# Nanobody Substitutions Against a CheY Family Response Regulator

The target is the chemotaxis signal relay system CheY family response regulator from Gammaproteobacteria.

Target sequence: MKKRILLVEDNLATQSQLIEILQALGYSPATANDGLGGLNLALNKRFDLIITDHKMPLMDGLVLARNLREDSFYKNVPIVLLTTDDYSLVAARAEKLNINTVLAKPLNKGDLAAALNDYAEQDIA

Starting nanobody sequence: QVQLQESGGGLVQAGGSLRLSCAGSGRTSDISLMAWFRQAPGKEREFVSSIMLKNGTPVYRDSVKGRFTIARDNAANAVYLQMNSLKPEDTAVYYCAATDRETGSYYWGQGTQVTVSS

The two are predicted to dock like this:
């Protein structure tokens, strides 16, 4: 079963790198360039995993996650937050929003693959 | 294809209230979500509140929760932001935004100035 992934990232070079990593792992993600665009796609299509940048213009990743958690479909959909901030500064807010994984930028392929492994095992049947 | 018109901004004393309105016109049948953003001098535009037009579910930035209330009027394709207990740090240009369900595009209003004096 192929997981539908939404990738929300405002930096186009970073977005391209993350797309390449996800494709190498067998995924074809949908993309958005900001939190409002990401929210729009998520609410009008359905995704099995959300990967979002933390700091973005307009709507940041924590606000995006809060909007998603108000939708019954996204109550328990895994969210991965990518941040350049100190983990301790975001951890409590991430936990309250059921954000399953917080990864430090810049990412390498191994970090993202490891984080995705938990969700792949949940959905592999 | 969608035009948004904000109104209701102005000058108010700290602790006061204002009610912003945003009316949509044009091809509004495909709008799925409407939102308010704000931009203070020298700062980036930031999210304030959103509402899904389908079910009326609101979301608020933490700093305005309990003070601001977003409401919708689907017949008018409009949203309102009731702003109570205003603080000087709420001073900003407030922008309305709307998202198109089918294309993923979104539209911005022109902005309305809110100034809260201490």
């Amino acid at each position: 079963m192929k997981k539908r992934i939404l990738l929300v990232e405002d930096n186009l070079a970073t977005q391209s790198q993350l797309i390449e990593i996800l494709q190498a792992l067998g995924y074809s993600p949908a993309t958005a360039n900001d939190g409002l665009g990401g929210l729009n796609l998520a609410l009008n299509k359905r995704f099995d995993l959300i990967i979002t940048d933390h700091k973005m213009p307009l709507m940041d990743g924590l606000v995006l996650a809060r909007n998603l958690r108000e939708d019954s479909f996204y109550k328990n959909v895994p969210i991965v937050l990518l941040t350049t901030d100190d983990y301790s500064l975001v951890a409590a807010r991430a936990e309250k929003l059921n954000i399953n994984t917080v990864l430090a930028k810049p990412l390498n392929k191994g970090d993202l693959a490891a984080a995705l492994n938990d969700y792949a095992e949940q959905d592999i049947a | 294809q969608v035009q948004l018109q904000e109104s209701g901004g102005g000058l108010v004393q700290a602790g006061g209230s204002l009610r912003l309105s945003c009316a949509g016109s044009g091809r509004t049948s495909d709008i799925s979500l409407m939102a308010w953003f704000r931009q203070a001098p020298g700062k980036e535009r930031e999210f304030v509140s959103s509402i899904m037009l389908k079910n009326g579910t609101p979301v608020y930035r933490d700093s305005v929760k309990g003070r601001f209330t977003i409401a919708r009027d689907n017949a008018a394709n409009a949203v309102y932001l009731q702003m109570n207990s205003l603080k000087p740090e709420d001073t900003a240009v407030y922008y309305c935004a709307a998202t198109d369900r089918e294309t993923g595009s979104y539209y911005w209003g022109q902005g309305t100035q809110v100034t809260v004096s201490s």

Every structure and every binding outcome here is a prediction computed from modeled complexes of target and binder, not a measurement.

## S50N

Does S50N do anything to binding at all?

Yes, it strengthens it by a large predicted margin. Binder residue Ser50, in the CDR2 loop, hydrogen-bonds to Asn67 on a target helix, and Asn50 keeps that bond. Nearby, the binder's Met52 now also packs against Asn67, and its Asp62 forms a salt bridge with target Arg93. Asparagine's larger polar side chain probably suits a polar partner like Asn67. S50N is carried forward into the parent sequence.

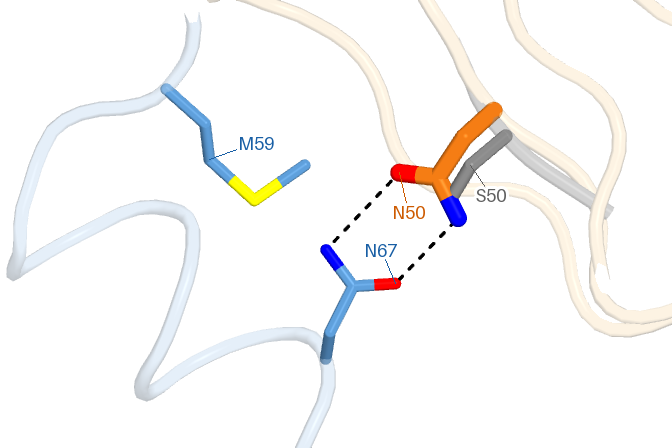
Close-up of S50N with target residues Met59 and Asn67, the old side chain in gray, the new one in orange and the target in blue. Each close-up shows one of several predicted models, with close polar atoms joined by dashes; a bond that most other predictions lack is treated as absent in the text.

## T99R

If we make T99R, do we lose affinity?

Yes, predicted affinity falls steeply. Thr99, in the binder's CDR3 loop, nestles against Leu36 and Asn40 of the target. With Arg99 the model finds no placement it can trust, so there are no new contacts to read. A likely reason is that arginine brings much more bulk, plus a charge, to a spot beside a hydrophobic leucine. The parent sequence keeps Thr99.

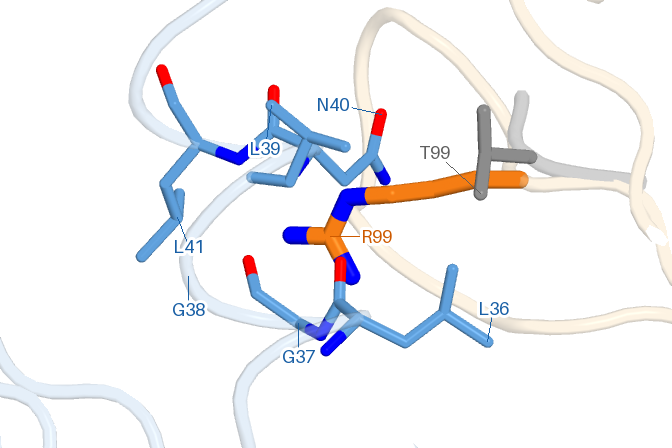
Close-up of T99R laid onto the earlier design's pose, with target residues Leu36, Leu39, Asn40 and Leu41 among those drawn.

## R101Y/G104F

How does the double substitution R101Y/G104F alter the interaction between the binder and the target?

The interaction is predicted to be greatly diminished. Both residues sit in CDR3: Arg101 packs against target Asn44, while the backbone of Gly104 hydrogen-bonds to target Asn40. Neither contact can be followed into the mutant, whose pose is unreliable. Replacing glycine, which has no side chain, with bulky phenylalanine may crowd the loop, but the two changes are not separated here. Neither is kept.

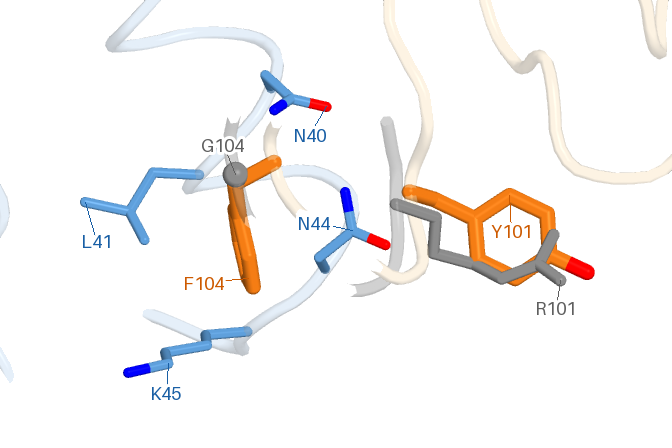
Close-up of R101Y and G104F with target residues Asn40, Leu41, Asn44 and Lys45.

## V59M/R101N

Does binding rise after V59M/R101N?

No, it is predicted to fall, and far. Val59, at the end of CDR2, packs on Arg66 and Asn67 of a target helix, and Arg101 again starts from its place against Asn44. The mutant yields no dependable pose, so its contacts cannot explain the loss, nor can the pair show which substitution is responsible. The parent sequence stays as it was.

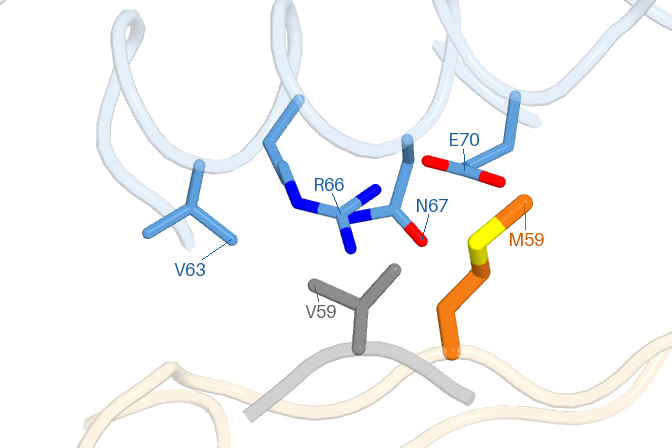
Close-up of V59M with target residues Val63, Arg66, Asn67 and Glu70.

## D100N

Does the D100N variant bind the target less or more avidly than the parent sequence?

Less avidly, according to the prediction. Asp100 in CDR3 makes only marginal contact with target Asn40 and Asn44. Asn100 gains a hydrogen bond from its backbone to Asn40, and elsewhere the binder's Leu33 packs on Leu36 and its Thr99 hydrogen-bonds to Asn40. These are all gains, so the contacts do not explain the drop. Asp100 remains.

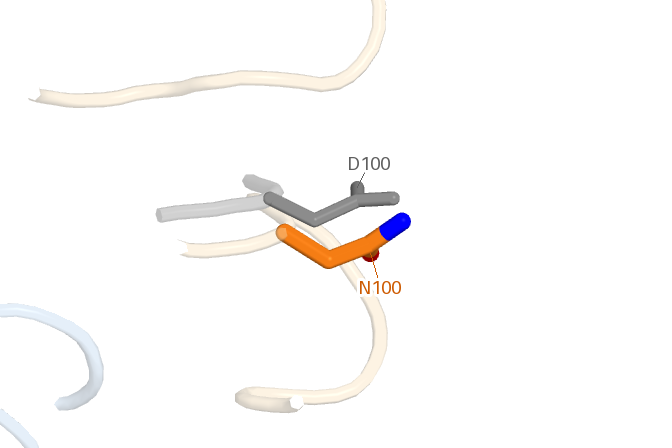
Close-up of D100N, where no target residue is close enough to be drawn.

## T57I

Does T57I do anything to binding at all?

Not really; it is predicted to be neutral. Thr57, in CDR2, packs against Glu70 on a target helix, and Ile57 does the same. The extra hydrophobic surface probably earns little beside a charged residue. The substitution is not carried forward.

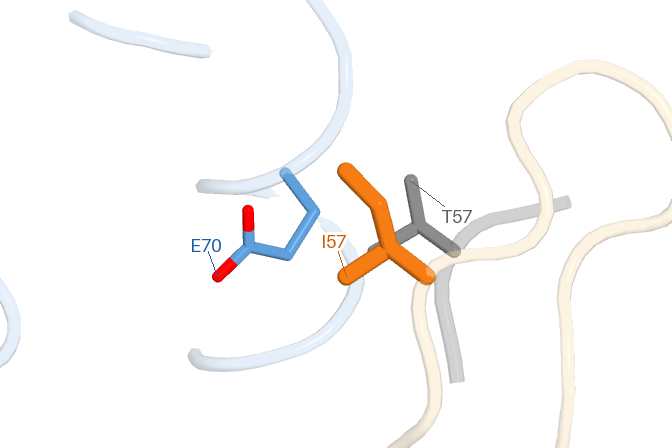
Close-up of T57I with target residue Glu70.

## M52F/G104N

If we make M52F/G104N, do we lose affinity?

No, we are predicted to gain it. In CDR2, Phe52 covers the same target residues as Met52 did, Leu43 and Asn67. In CDR3, Gly104 gives up its backbone hydrogen bond to Asn40, and Asn104 packs on Leu41 instead. Phenylalanine keeps a hydrophobic side chain against Leu43, which plausibly helps, but the pair does not reveal how the gain is shared. Both substitutions enter the parent sequence.

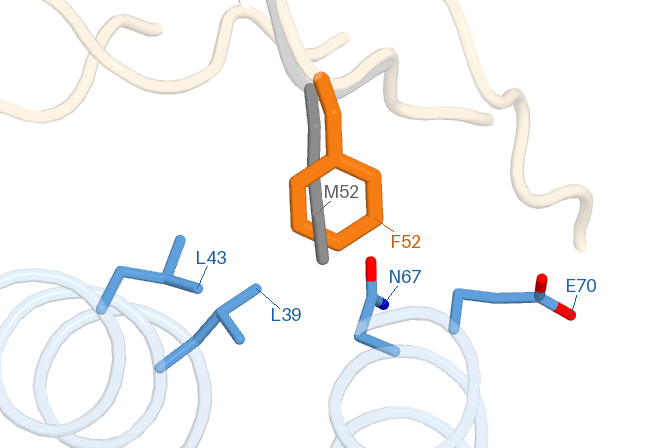
Close-up of M52F with target residues Leu39, Leu43, Asn67 and Glu70.

## R101E

How does the R101E substitution alter the interaction between the binder and the target?

It leaves the interaction essentially unaltered, by prediction. Arg101 in CDR3 hydrogen-bonds to target Asn44 through its backbone and also packs against it, and Glu101 does both. Even a reversed charge seems to matter little here, perhaps because Asn44 is itself uncharged. The parent sequence retains Arg101.

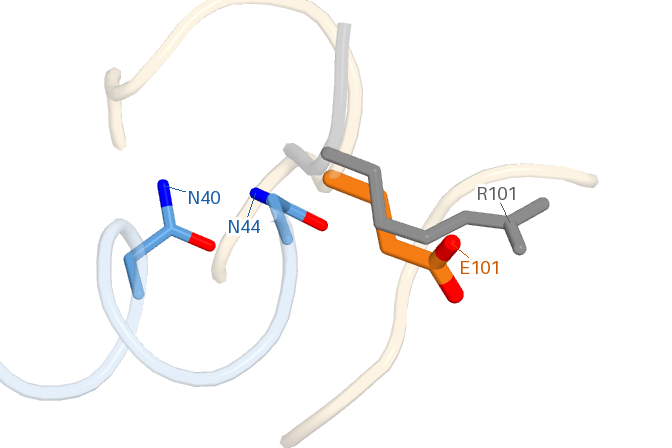
Close-up of R101E with target residues Asn40 and Asn44.

## N50S/Y106K

Does binding rise after N50S/Y106K?

No, it is predicted to fall. Ser50 still hydrogen-bonds to target Asn67. At the end of CDR3, Tyr106 hydrogen-bonds to Asp34 and packs on Leu36 and Gly37; Lys106 swaps the hydrogen bond for a salt bridge with Asp34 and loses Gly37. The binder's Ser32 gains hydrogen bonds to Asn40 and Asn44, and Leu33 packs on Asn40, but contacts from Phe52 to Asn67, Thr57 to Glu70 and Val59 to Arg66 disappear. The new salt bridge apparently does not offset the losses, though blame cannot be divided between the two changes. The parent sequence keeps Asn50 and Tyr106.

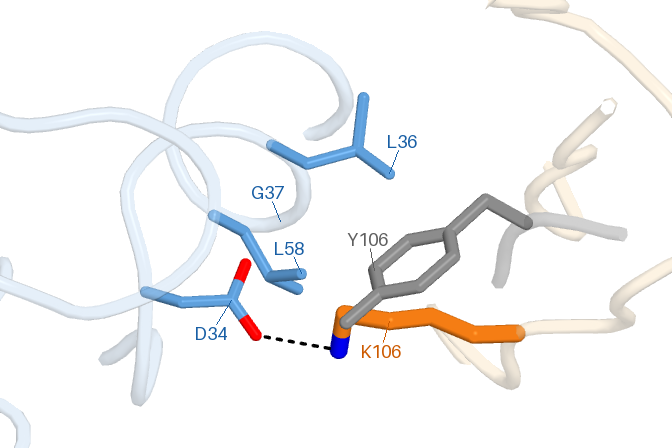
Close-up of Y106K with target residues Asp34, Leu36, Gly37 and Leu58.

## Y106L

Does the Y106L variant bind the target less or more avidly than the parent sequence?

Less avidly, the model predicts. Leu106 still packs on target Leu36 but loses both the hydrogen bond to Asp34 and the contact with Gly37. Leucine's side chain has no polar group to offer Asp34, which probably accounts for some of the loss. Tyr106 stays.

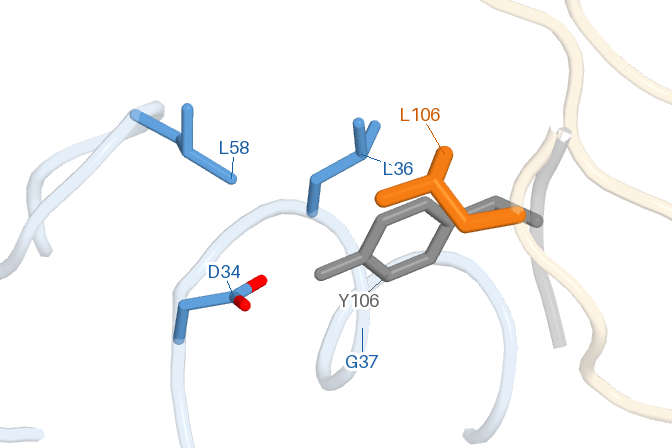
Close-up of Y106L with target residues Asp34, Leu36, Gly37 and Leu58.

## N55D/G56D

Does N55D/G56D do anything to binding at all?

Yes, it is predicted to strengthen it. Asn55 and Gly56 lie in CDR2 and make no lasting contact with the target, and neither do the two aspartates. Elsewhere, the binder's Asn104 gains a hydrogen bond to Asn44, while the backbone of Asp100 loses one to Asn40. That exchange does not clearly explain the gain, and the two substitutions were not tried apart. Both are carried forward.

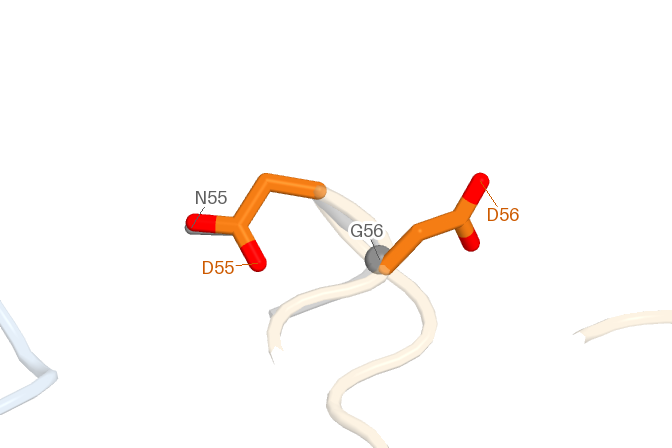
Close-up of N55D and G56D, where no target residue is close enough to be drawn.

## V59M

If we make V59M on its own, do we lose affinity?

Yes, predicted affinity falls. Met59 packs on target Arg66 and Asn67 just as Val59 does, so the listed contacts do not show why. Methionine's longer side chain may simply fit less well. Val59 is retained.

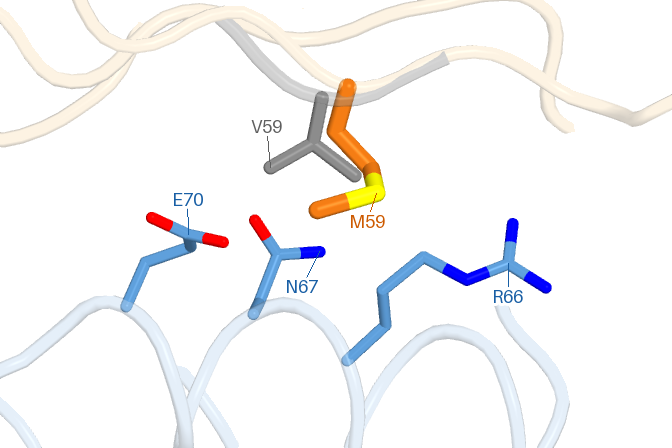
Close-up of V59M with target residues Arg66, Asn67 and Glu70.

## F52Y

How does the F52Y substitution alter the interaction between the binder and the target?

The interaction is predicted to be greatly diminished. Phe52 packs on target Leu43, Asn67 and Glu70. Tyr52 keeps the first two and adds hydrogen bonds to both the side chain and the backbone of Asn67, but drops Glu70. The binder's Lys65 comes close to the like-charged Arg66. In CDR3, Asp100 gains a backbone hydrogen bond to Asn40, while Asn104 loses its bond to Asn44 and Ser105 its backbone bond to Asn40. The added hydroxyl probably sits poorly in a largely hydrophobic contact. Phe52 stays.

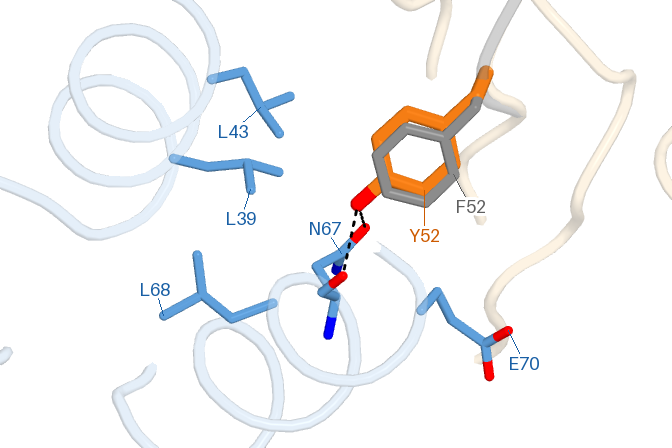
Close-up of F52Y with target residues Leu39, Leu43, Asn67, Leu68 and Glu70.

## F52T

Does binding rise after F52T?

No, it is predicted to fall far. Thr52 hydrogen-bonds to target Asn40 in place of Phe52's packing, and the whole pose shifts. Backbone hydrogen bonds from Arg101 to Asn44 and from Ser105 to Asn40 are lost, as is Asn104's bond to Asn44. A small, polar threonine likely cannot replace the hydrophobic contact with Leu43. The parent sequence is unchanged.

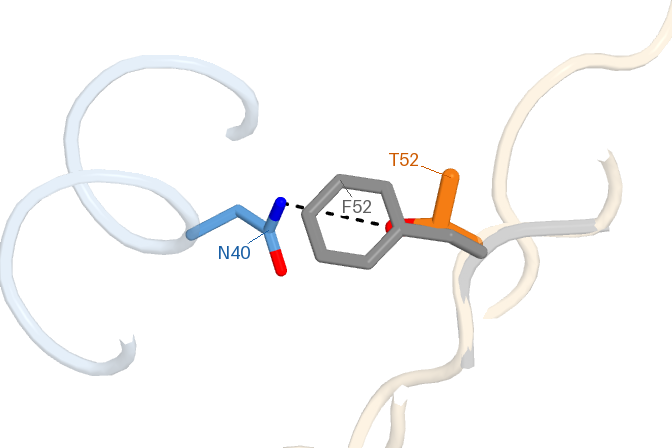
Close-up of F52T, with the old binder laid onto the new pose, and target residue Asn40.

## N50H

Does the N50H variant bind the target less or more avidly than the parent sequence?

Far less avidly, by prediction. Asn50 hydrogen-bonds to target Asn67, whereas His50 leaves the model without a credible pose. Histidine is also polar, so its bulkier ring may be what fits badly. Asn50 remains.

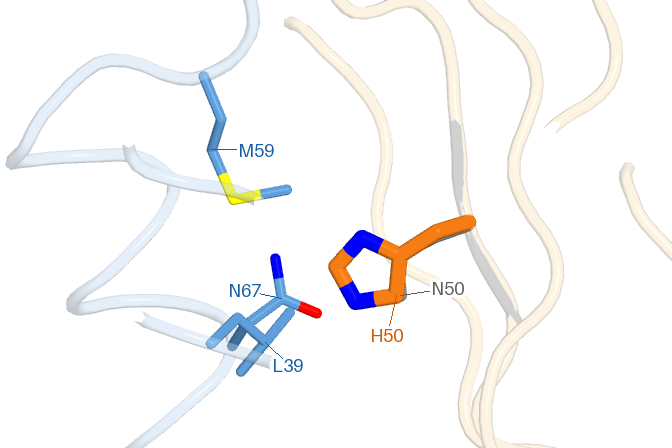
Close-up of N50H laid onto the earlier design's pose, with target residues Leu39, Met59 and Asn67.

## L33Y/S105T

Does L33Y/S105T do anything to binding at all?

Yes, it is predicted to weaken it severely. In CDR1, Leu33 packs on target Leu39, and Tyr33 reaches Leu36 and Leu43 as well. In CDR3, Ser105 loses its backbone hydrogen bond to Asn40, leaving Thr105 with only a slight touch. That lost bond may contribute, but the two changes are not separated. Neither is kept.

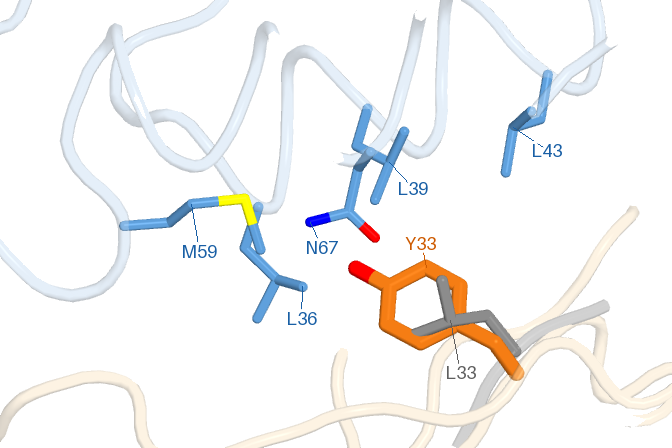
Close-up of L33Y with target residues Leu36, Leu39, Leu43, Met59 and Asn67.

## F52V

If we make F52V, do we lose affinity?

No, predicted affinity is about the same. Val52 packs only on target Leu43, giving up Asn67 and Glu70. The binder gains hydrogen bonds from Ser32 and Thr99 to Asn40 and a salt bridge from Lys54 to Asp71. It loses Arg45's packing on Leu58, Phe47's backbone bond to Leu58 and Arg101's backbone bond to Asn44. Staying hydrophobic against Leu43 may be what preserves binding. Phe52 is kept.

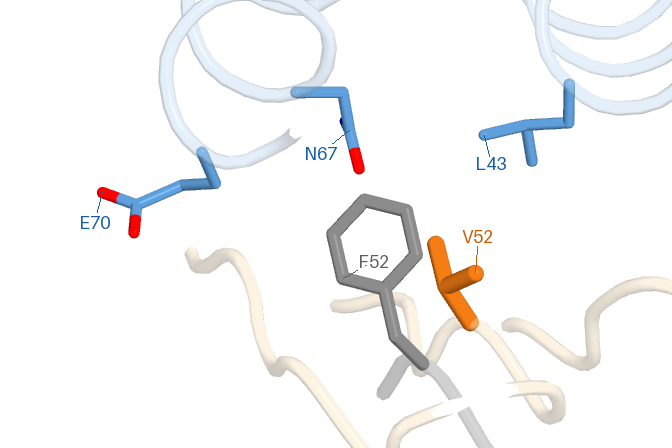
Close-up of F52V with target residues Leu43, Asn67 and Glu70.

## The final design

Which sequence stands at the end? The best design carries S50N, M52F, G104N, N55D and G56D, and is predicted to bind far better than the starting nanobody.

Final nanobody sequence: QVQLQESGGGLVQAGGSLRLSCAGSGRTSDISLMAWFRQAPGKEREFVSNIFLKDDTPVYRDSVKGRFTIARDNAANAVYLQMNSLKPEDTAVYYCAATDRETNSYYWGQGTQVTVSS

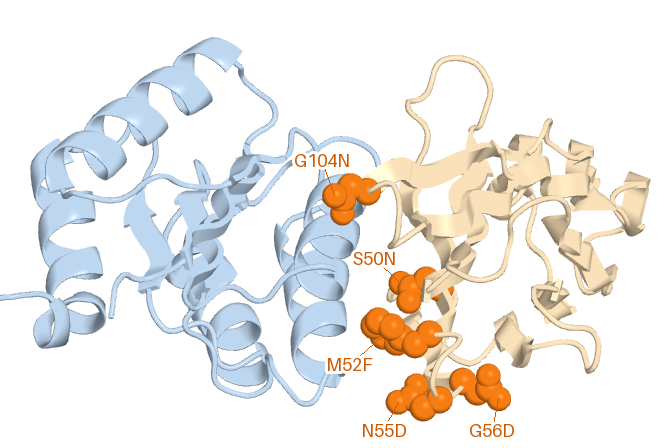
The whole final complex, with the target in pale blue, the binder in pale orange and the side chains that differ from the start as orange spheres.

## What this target wants from a binder

Which binder positions carry the interface, and what do they need? At position 50, the predictions favor asparagine, a polar side chain that bonds to target Asn67; histidine is strongly disfavored. Position 52 faces Leu43 and favors a hydrophobic residue: phenylalanine and valine score alike, while tyrosine and threonine lose heavily. Position 59 prefers valine to methionine beside Arg66 and Asn67.

In CDR3, tyrosine suits position 106, where it can bond to Asp34 and pack on Leu36; leucine does worse, and so does lysine, though that was tested only alongside N50S. Position 99 favors a small threonine over arginine. Aspartate is preferred at 100, for reasons the contacts do not show.

Where is there freedom? Position 57 accepts threonine or isoleucine, and position 101 accepts arginine or glutamate. The aspartates at 55 and 56 help as a pair without touching the target. Asparagine at 104 is favored only in combination with M52F, and the warnings against phenylalanine at 104 and against L33Y/S105T likewise come from paired changes.

What should be avoided? Above all, the predictions advise against bulk or charge at position 99 and added polarity at position 52. They also caution that a new hydrogen bond or salt bridge does not guarantee stronger binding.